A glutamate near the start of a helix, surrounded by largely nonpolar binder side chains, was the most distinctive residue of this site on bacterial NADPH-dependent 7-cyano-7-deazaguanine reductase. All structures, and all effects of substitutions on binding, were computed rather than measured.

Target sequence: MTYEFEKLGKPMNQPSKEMETFPSPPHVTLVRFTSDELTSFCPVTEQPDFNTVEIEYVPDKLCVESKSLKLYLWTFREERIFGEGLAAQIAQDLMDTLQPYSCKVTLHQNIRGGIKMTAVAEIER

Starting 68-residue minibinder: DEKRLFRFIAEEEEEDEDDDDGDGTRRRRVTFEAYLAEDSEEALELIEEHMNYLLENYGHPEEVEERQ

Backbone model:
């Protein structure tokens, strides 16, 4: 079976909220994606927030294509959003796109404003 | 020197056993956890802003002071 992706294998560098999917291979029980390139702005201080994100989901029928996920995360670079809202938005978008059994998003934010924070969003079917 | 841990958990369930029209059961939990890197009013105010955000958008957070 041949899969075609709009982003994978093509010179596509534009952020997009649209994530590409493919059928989950047999016996995949957990998918984990980690990135230290997730940035946004704090709504309160208007300073940049620098995050390490860990995305975990239990696939049912679909997995997300990793380049499209990277470009999706890139869309937040200019958004003013609290880290817990950012984690929740990513988790919800993955639930909507993949309909997994569950999704957990963990953000570790670099120290800013005198605090070091972690946000976790968990959604289950 | 002890660092204070602030943890707020907001949890929402959309399950209604009396009305099951094909909408799936869904549970959402959002956790905000922070350590004070500086013992300052500015840092505490920022933590309060995060708590207010959780309350406004994700229901009633529970504050739990835990461990060191």
């Amino acid at each position: 079976m041949t899969y075609e992706f709009e982003k994978l294998g093509k010179p596509m560098n534009q952020p997009s909220k649209e994530m590409e999917t493919f059928p989950s291979p047999p016996h995949v029980t957990l998918v984990r994606f980690t990135s230290d390139e997730l940035t946004s702005f704090c709504p309160v201080t208007e300073q940049p927030d620098f995050n390490t994100v860990e995305i975990e989901y239990v696939p049912d029928k679909l997995c997300v294509e990793s380049k499209s996920l990277k470009l999706y995360l890139w869309t937040f670079r200019e958004e003013r959003i609290f880290g817990e809202g950012l984690a929740a938005q990513i988790a919800q978008d993955l639930m909507d796109t993949l309909q997994p059994y569950s999704c957990k998003v963990t953000l570790h934010q670099n120290i800013r404003g005198g605090i070091k924070m972690t946000a976790v969003a968990e959604i289950e079917r | 020197d002890e660092k204070r841990l602030f943890r707020f958990i907001a949890e929402e369930e959309e399950e209604d056993e009396d009305d099951d029209d094909g909408d799936g059961t869904r549970r959402r939990r959002v956790t905000f956890e922070a350590y004070l890197a500086e013992d300052s009013e500015e840092a505490l105010e920022l933590i309060e802003e995060h708590m207010n955000y959780l309350l406004e958008n994700y229901g009633h957070p529970e504050e739990v002071e835990e461990r060191q």

That glutamate, target E84, touched binder V30, F32, H50, Y53 and L54. The binder's second strand and following loop formed backbone hydrogen bonds along target G114 to E124, while its helix covered target V44, F82 and I115. Each mutant carried binder substitutions and was compared with the current lead, initially the starting design.

## Mutant 1

R27->K + A34->S + I47->K + L54->F was predicted to weaken binding greatly. Binder A34 and I47 had both rested on target I115, so polar replacements may have been poorly suited there. No reliable complex was obtained, and the four effects could not be separated.

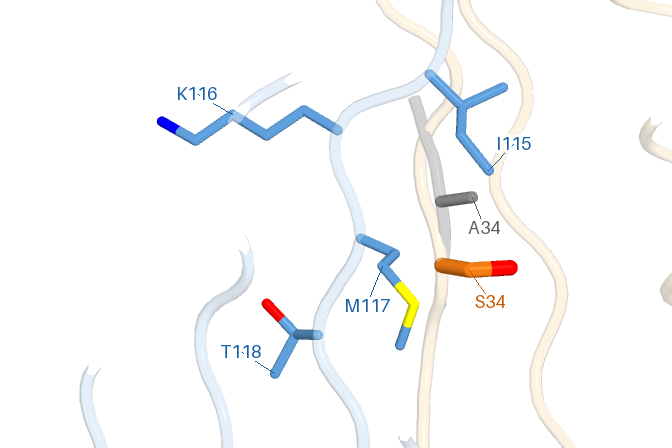
A34->S overlaid on the earlier pose near target I115 and M117, with the old side chain gray, the new one orange and target residues blue. Each close-up shows one of several predicted models, with close polar atoms joined by dashes; only those that persist from model to model count as bonds in the text.

## Mutant 2

L36->S + A43->K + L46->R + E49->R was computed to be highly unfavorable. Binder A43, L46 and E49 had together covered target V44 and G113 to I115. Long cationic side chains plausibly fitted this uncharged surface badly, although their placement was uncertain.

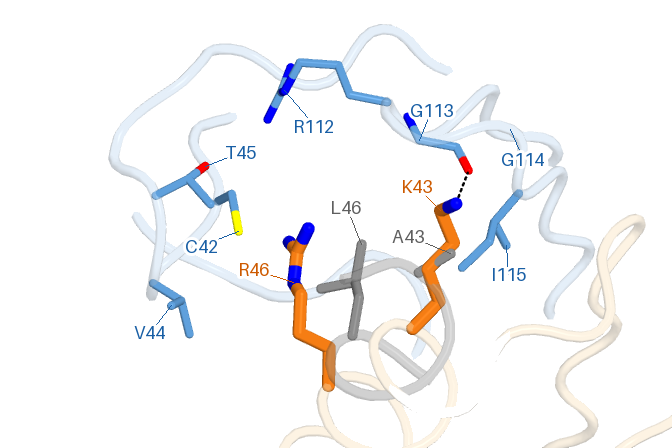
L46->R and A43->K near target V44 and R112 to I115.

## Mutant 3

L54->M was predicted to diminish binding sharply. The leucine had lain against target E84, and the mutant could not be placed with confidence. That contact did not explain so large a response to a conservative change.

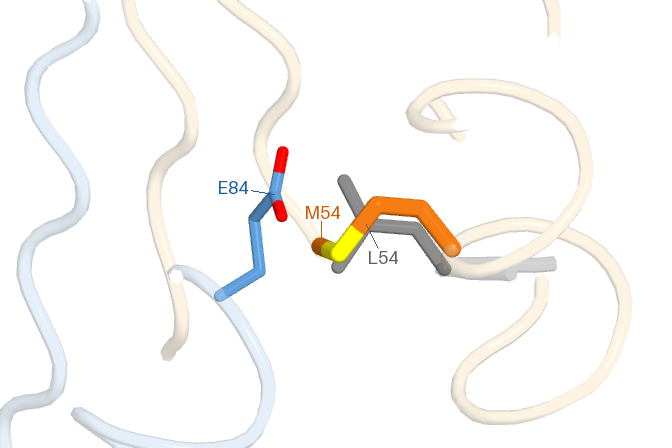
L54->M beside target E84.

## Mutant 4

V30->L + F32->I + A37->V + A43->M was predicted to weaken binding. Binder residue 30 exchanged target E84 for A121, I32 added target A119, and V37 exchanged target I111 for K116. Binder M43 reached target R112 and I115, while L46 lost target G113 and I115, suggesting that the methionine crowded its helical neighbor.

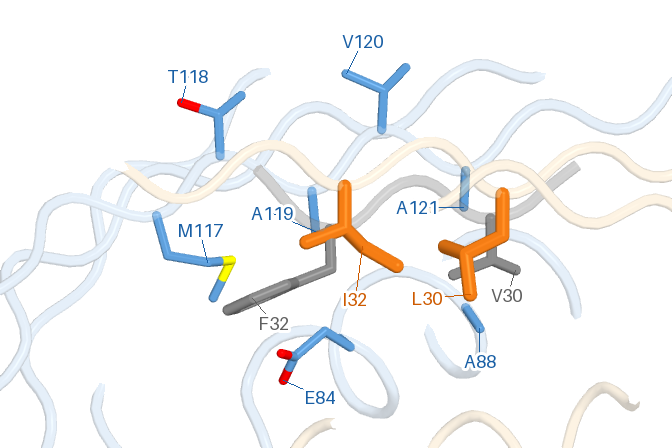
F32->I and V30->L near target E84, M117, A119 and A121.

## Mutant 5

Y58->H was computed to be strongly unfavorable. The tyrosine had contacted A88 on the target helix. A smaller, more polar ring may have covered that methyl group less well, but no dependable pose was available to confirm this.

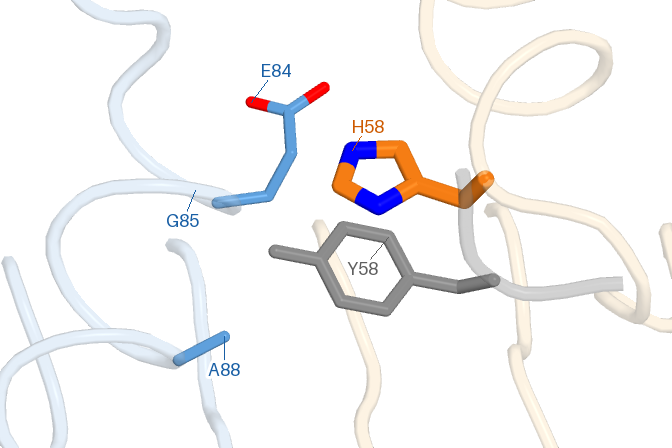
Y58->H overlaid on the earlier pose near target E84, G85 and A88.

## Mutant 6

R4->F + E13->R + Y35->L + L36->E was predicted to diminish binding greatly. Binder R4 and E13 had lacked stable target contacts, Y35 had paired with the target K116 backbone, and L36 had grazed target G114 and I115. A charge at position 36 was one possible cause, though the mutant's binding mode was unresolved.

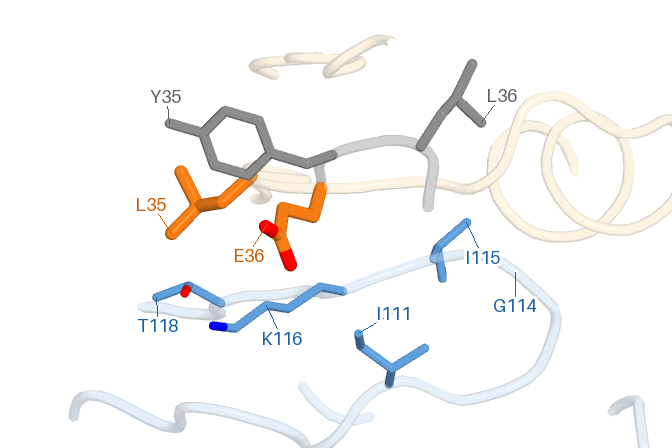
L36->E and Y35->L overlaid on the earlier pose near target G114 to K116.

## Mutant 7

L5->F was predicted to strengthen binding, and this mutant became the current lead. Neither side chain, on the binder's first strand, touched the target consistently. Binder T25 gained contact with target I123, but the benefit was presumably indirect, perhaps arising from packing within the binder.

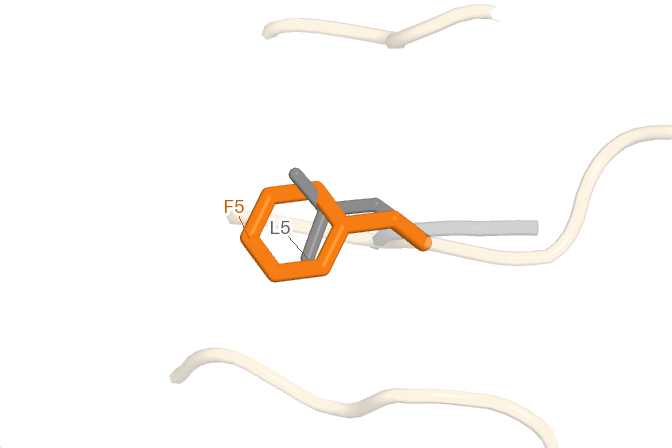
L5->F, with no target residue close enough to be drawn.

## Mutant 8

F32->I + L46->W + I47->V + E49->L was computed to be very unfavorable. Binder F32 had contacted target E84 and M117, L46 and I47 had shared target I115, and E49 had met target V44. No trustworthy pose emerged. Since all the replacements were nonpolar, hydrophobicity alone appeared insufficient.

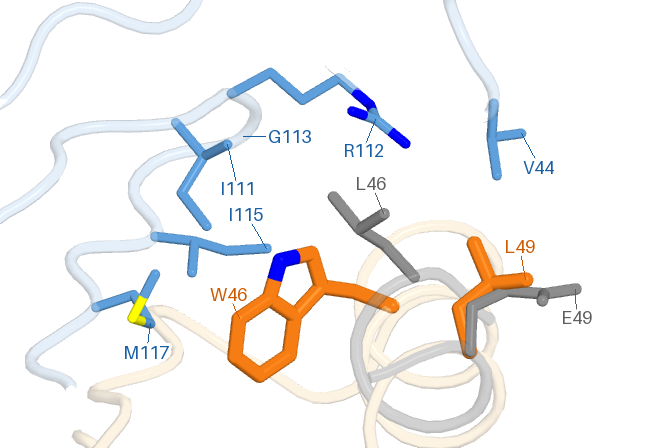
L46->W and E49->L near target V44, G113 and I115.

## Mutant 9

A37->V + M51->R + L54->M was predicted to boost binding, and all three were carried forward. In the binder loop, V37 kept the contact with target I111 and the backbone bond to G114, and added packing against G114 and I115. Binder R51 made no lasting target contact, M54 stayed on target E84, and Y58 loosened from target A88.

Fuller loop packing may have helped. However, A37->V had appeared in an unfavorable combination and L54->M had been very unfavorable alone, so their effects probably depended on context.

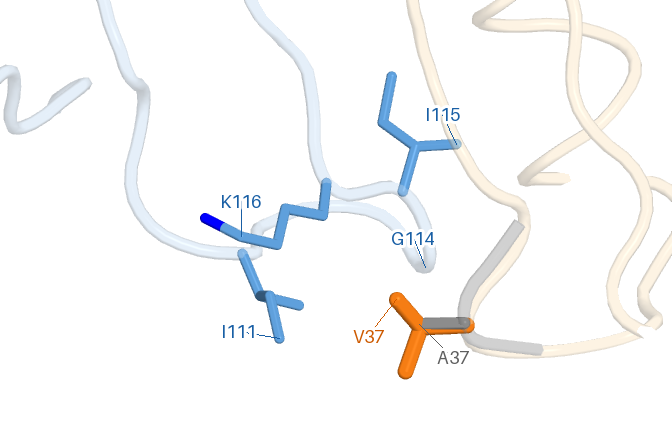
A37->V near target I111, G114 and I115.

## Mutant 10

R26->V + A43->R + E49->D was predicted to weaken binding severely. Binder R26 had formed a salt bridge with target E124, which valine could not supply, and A43 had sat against target G114, where arginine may have been too large. Without a credible pose, neither explanation could be checked.

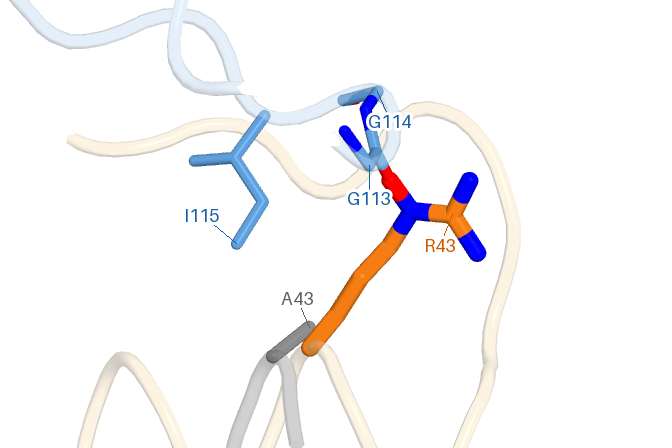
A43->R near target G113 to I115.

## Mutant 11

E49->A was predicted to leave binding essentially unchanged and was not retained. Alanine kept the contact with target F82 but lost V44, suggesting that the carboxylate on this part of the binder helix contributed little.

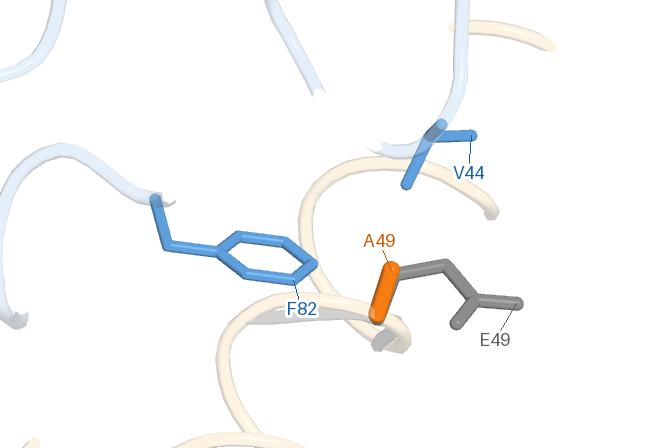
E49->A near target V44 and F82.

## Mutant 12

T25->V + T31->I + Y35->L + L36->V was computed to be favorable, making this mutant the current lead. Binder I31 preserved its backbone bond to target V120 and added side-chain packing there, plausibly because isoleucine kept threonine's strand-favoring branching while offering more nonpolar surface. The other three positions largely kept their contacts. Binder R29 also gained a salt bridge to target E122, while A34 lost target M117. No single substitution could be credited.

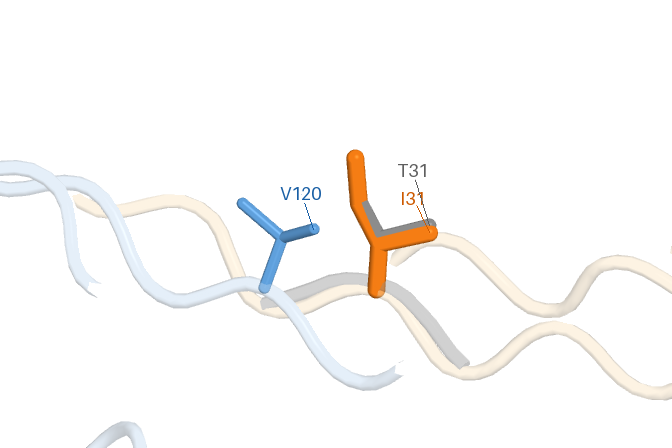
T31->I beside target V120.

## Mutant 13

L35->D + M54->F + Y58->F was predicted to diminish binding. Binder D35 retained the backbone bond to target K116 but formed no salt bridge with it, so aspartate's low strand propensity may have gone uncompensated. Binder F54 only brushed target E84, although F58 settled against E84 and A88.

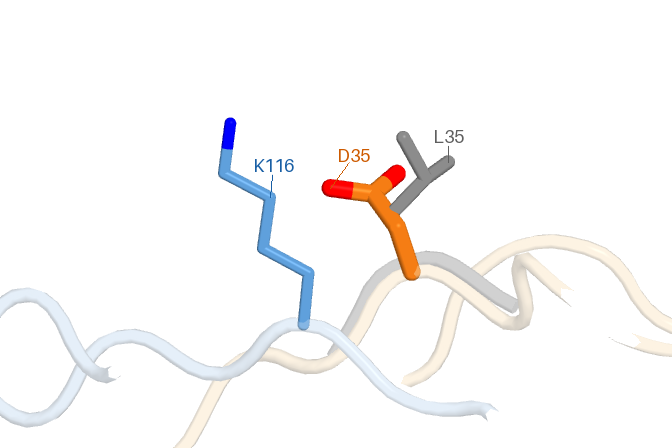
L35->D beside target K116.

## Mutant 14

I31->L + E49->A + M54->L was computed to be unfavorable. Binder L31 and L54 still met target V120 and E84, respectively, while residue 49 shifted from target V44 to F82. These similar contacts left the result unexplained, although the earlier neutrality of E49->A pointed toward positions 31 or 54.

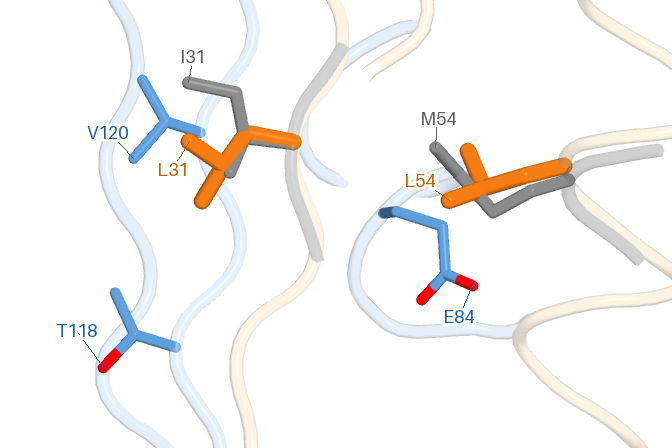
I31->L and M54->L with target E84, T118 and V120.

## Mutant 15

R26->K + E42->K + E49->D was predicted to weaken binding drastically. Binder R26 had engaged target E124 and R125, E42 had skimmed target G113, and E49 had touched target V44. The new interface was undefined. As in mutant 10, loss of R26 coincided with aspartate, a poor helix former, at position 49, and either might have contributed.

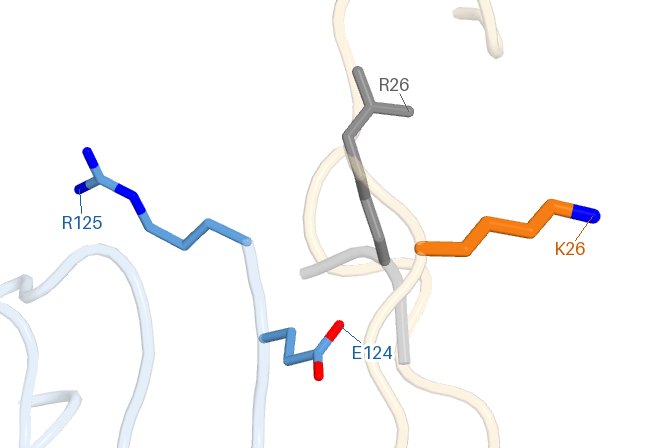
R26->K overlaid on the earlier pose near target E124 and R125.

## Mutant 16

A43->V was predicted to diminish binding. The valine kept target G114 and gained I115, but binder V37 lost its packing against target I111 and I115. Extra bulk here seemed to displace a neighbor, consistent with the unfavorable mutants carrying methionine, lysine or arginine at this position.

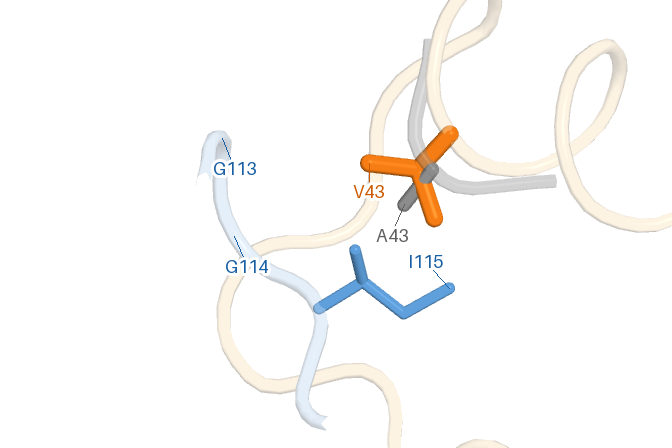
A43->V near target G113 to I115.

## Mutant 17

V30->T + I47->V + H50->N was computed to be highly unfavorable. Binder H50 had lain against target F82 and hydrogen-bonded to E84, I47 had covered target I115, and V30 had made only marginal contacts. The shorter side chains at 47 and 50 may have failed to reach their partners, but the complex could not be modelled reliably.

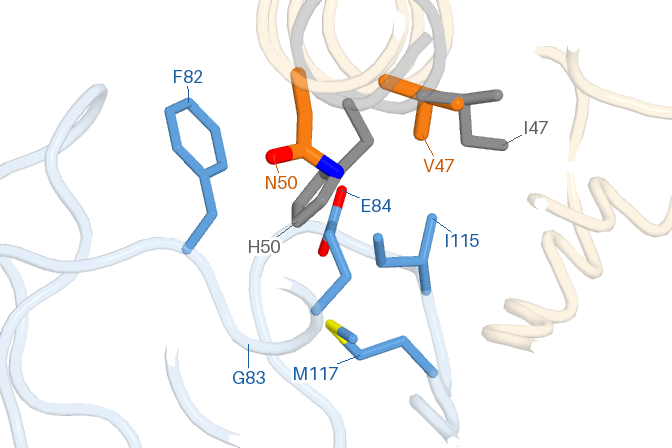
H50->N and I47->V overlaid on the earlier pose near target F82, E84 and I115.

## Final design and target preferences

Mutant 12 was the best design overall and was predicted to bind far better than the starting design. It carried L5->F + T25->V + T31->I + Y35->L + L36->V + A37->V + M51->R + L54->M, and its interface was modelled with confidence.

Final sequence: DEKRFFRFIAEEEEEDEDDDDGDGVRRRRVIFEALVVEDSEEALELIEEHRNYMLENYGHPEEVEERQ

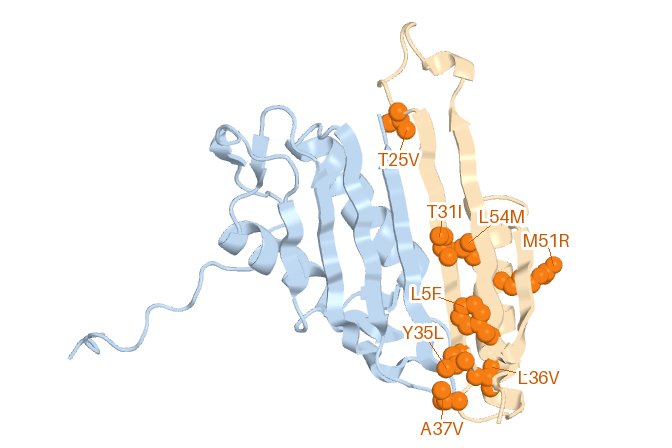
The final complex, with the target pale blue, the binder pale orange and side chains differing from the start as orange spheres.

The predictions favored a binder strand paired along target K116 to E124, with arginines at binder positions 26 to 29 near target E122 and E124. They also favored branched nonpolar residues at binder 31, against target V120, and 37, against target I111 and I115, although both arrived with other substitutions. Around target E84, the preferred arrangement comprised binder F32, Y53, M54 and the hydrogen-bonding H50, while nonpolar A34, L46 and I47 covered target I115.

Single substitutions in the binder supported phenylalanine at 5, a small alanine at 43 and tyrosine over histidine at 58, whereas position 49 tolerated alanine. The predictions disfavored added bulk at 43 and, less conclusively, new charges near target I115, aspartate at binder 35 or 49, and replacement of binder R26 or H50.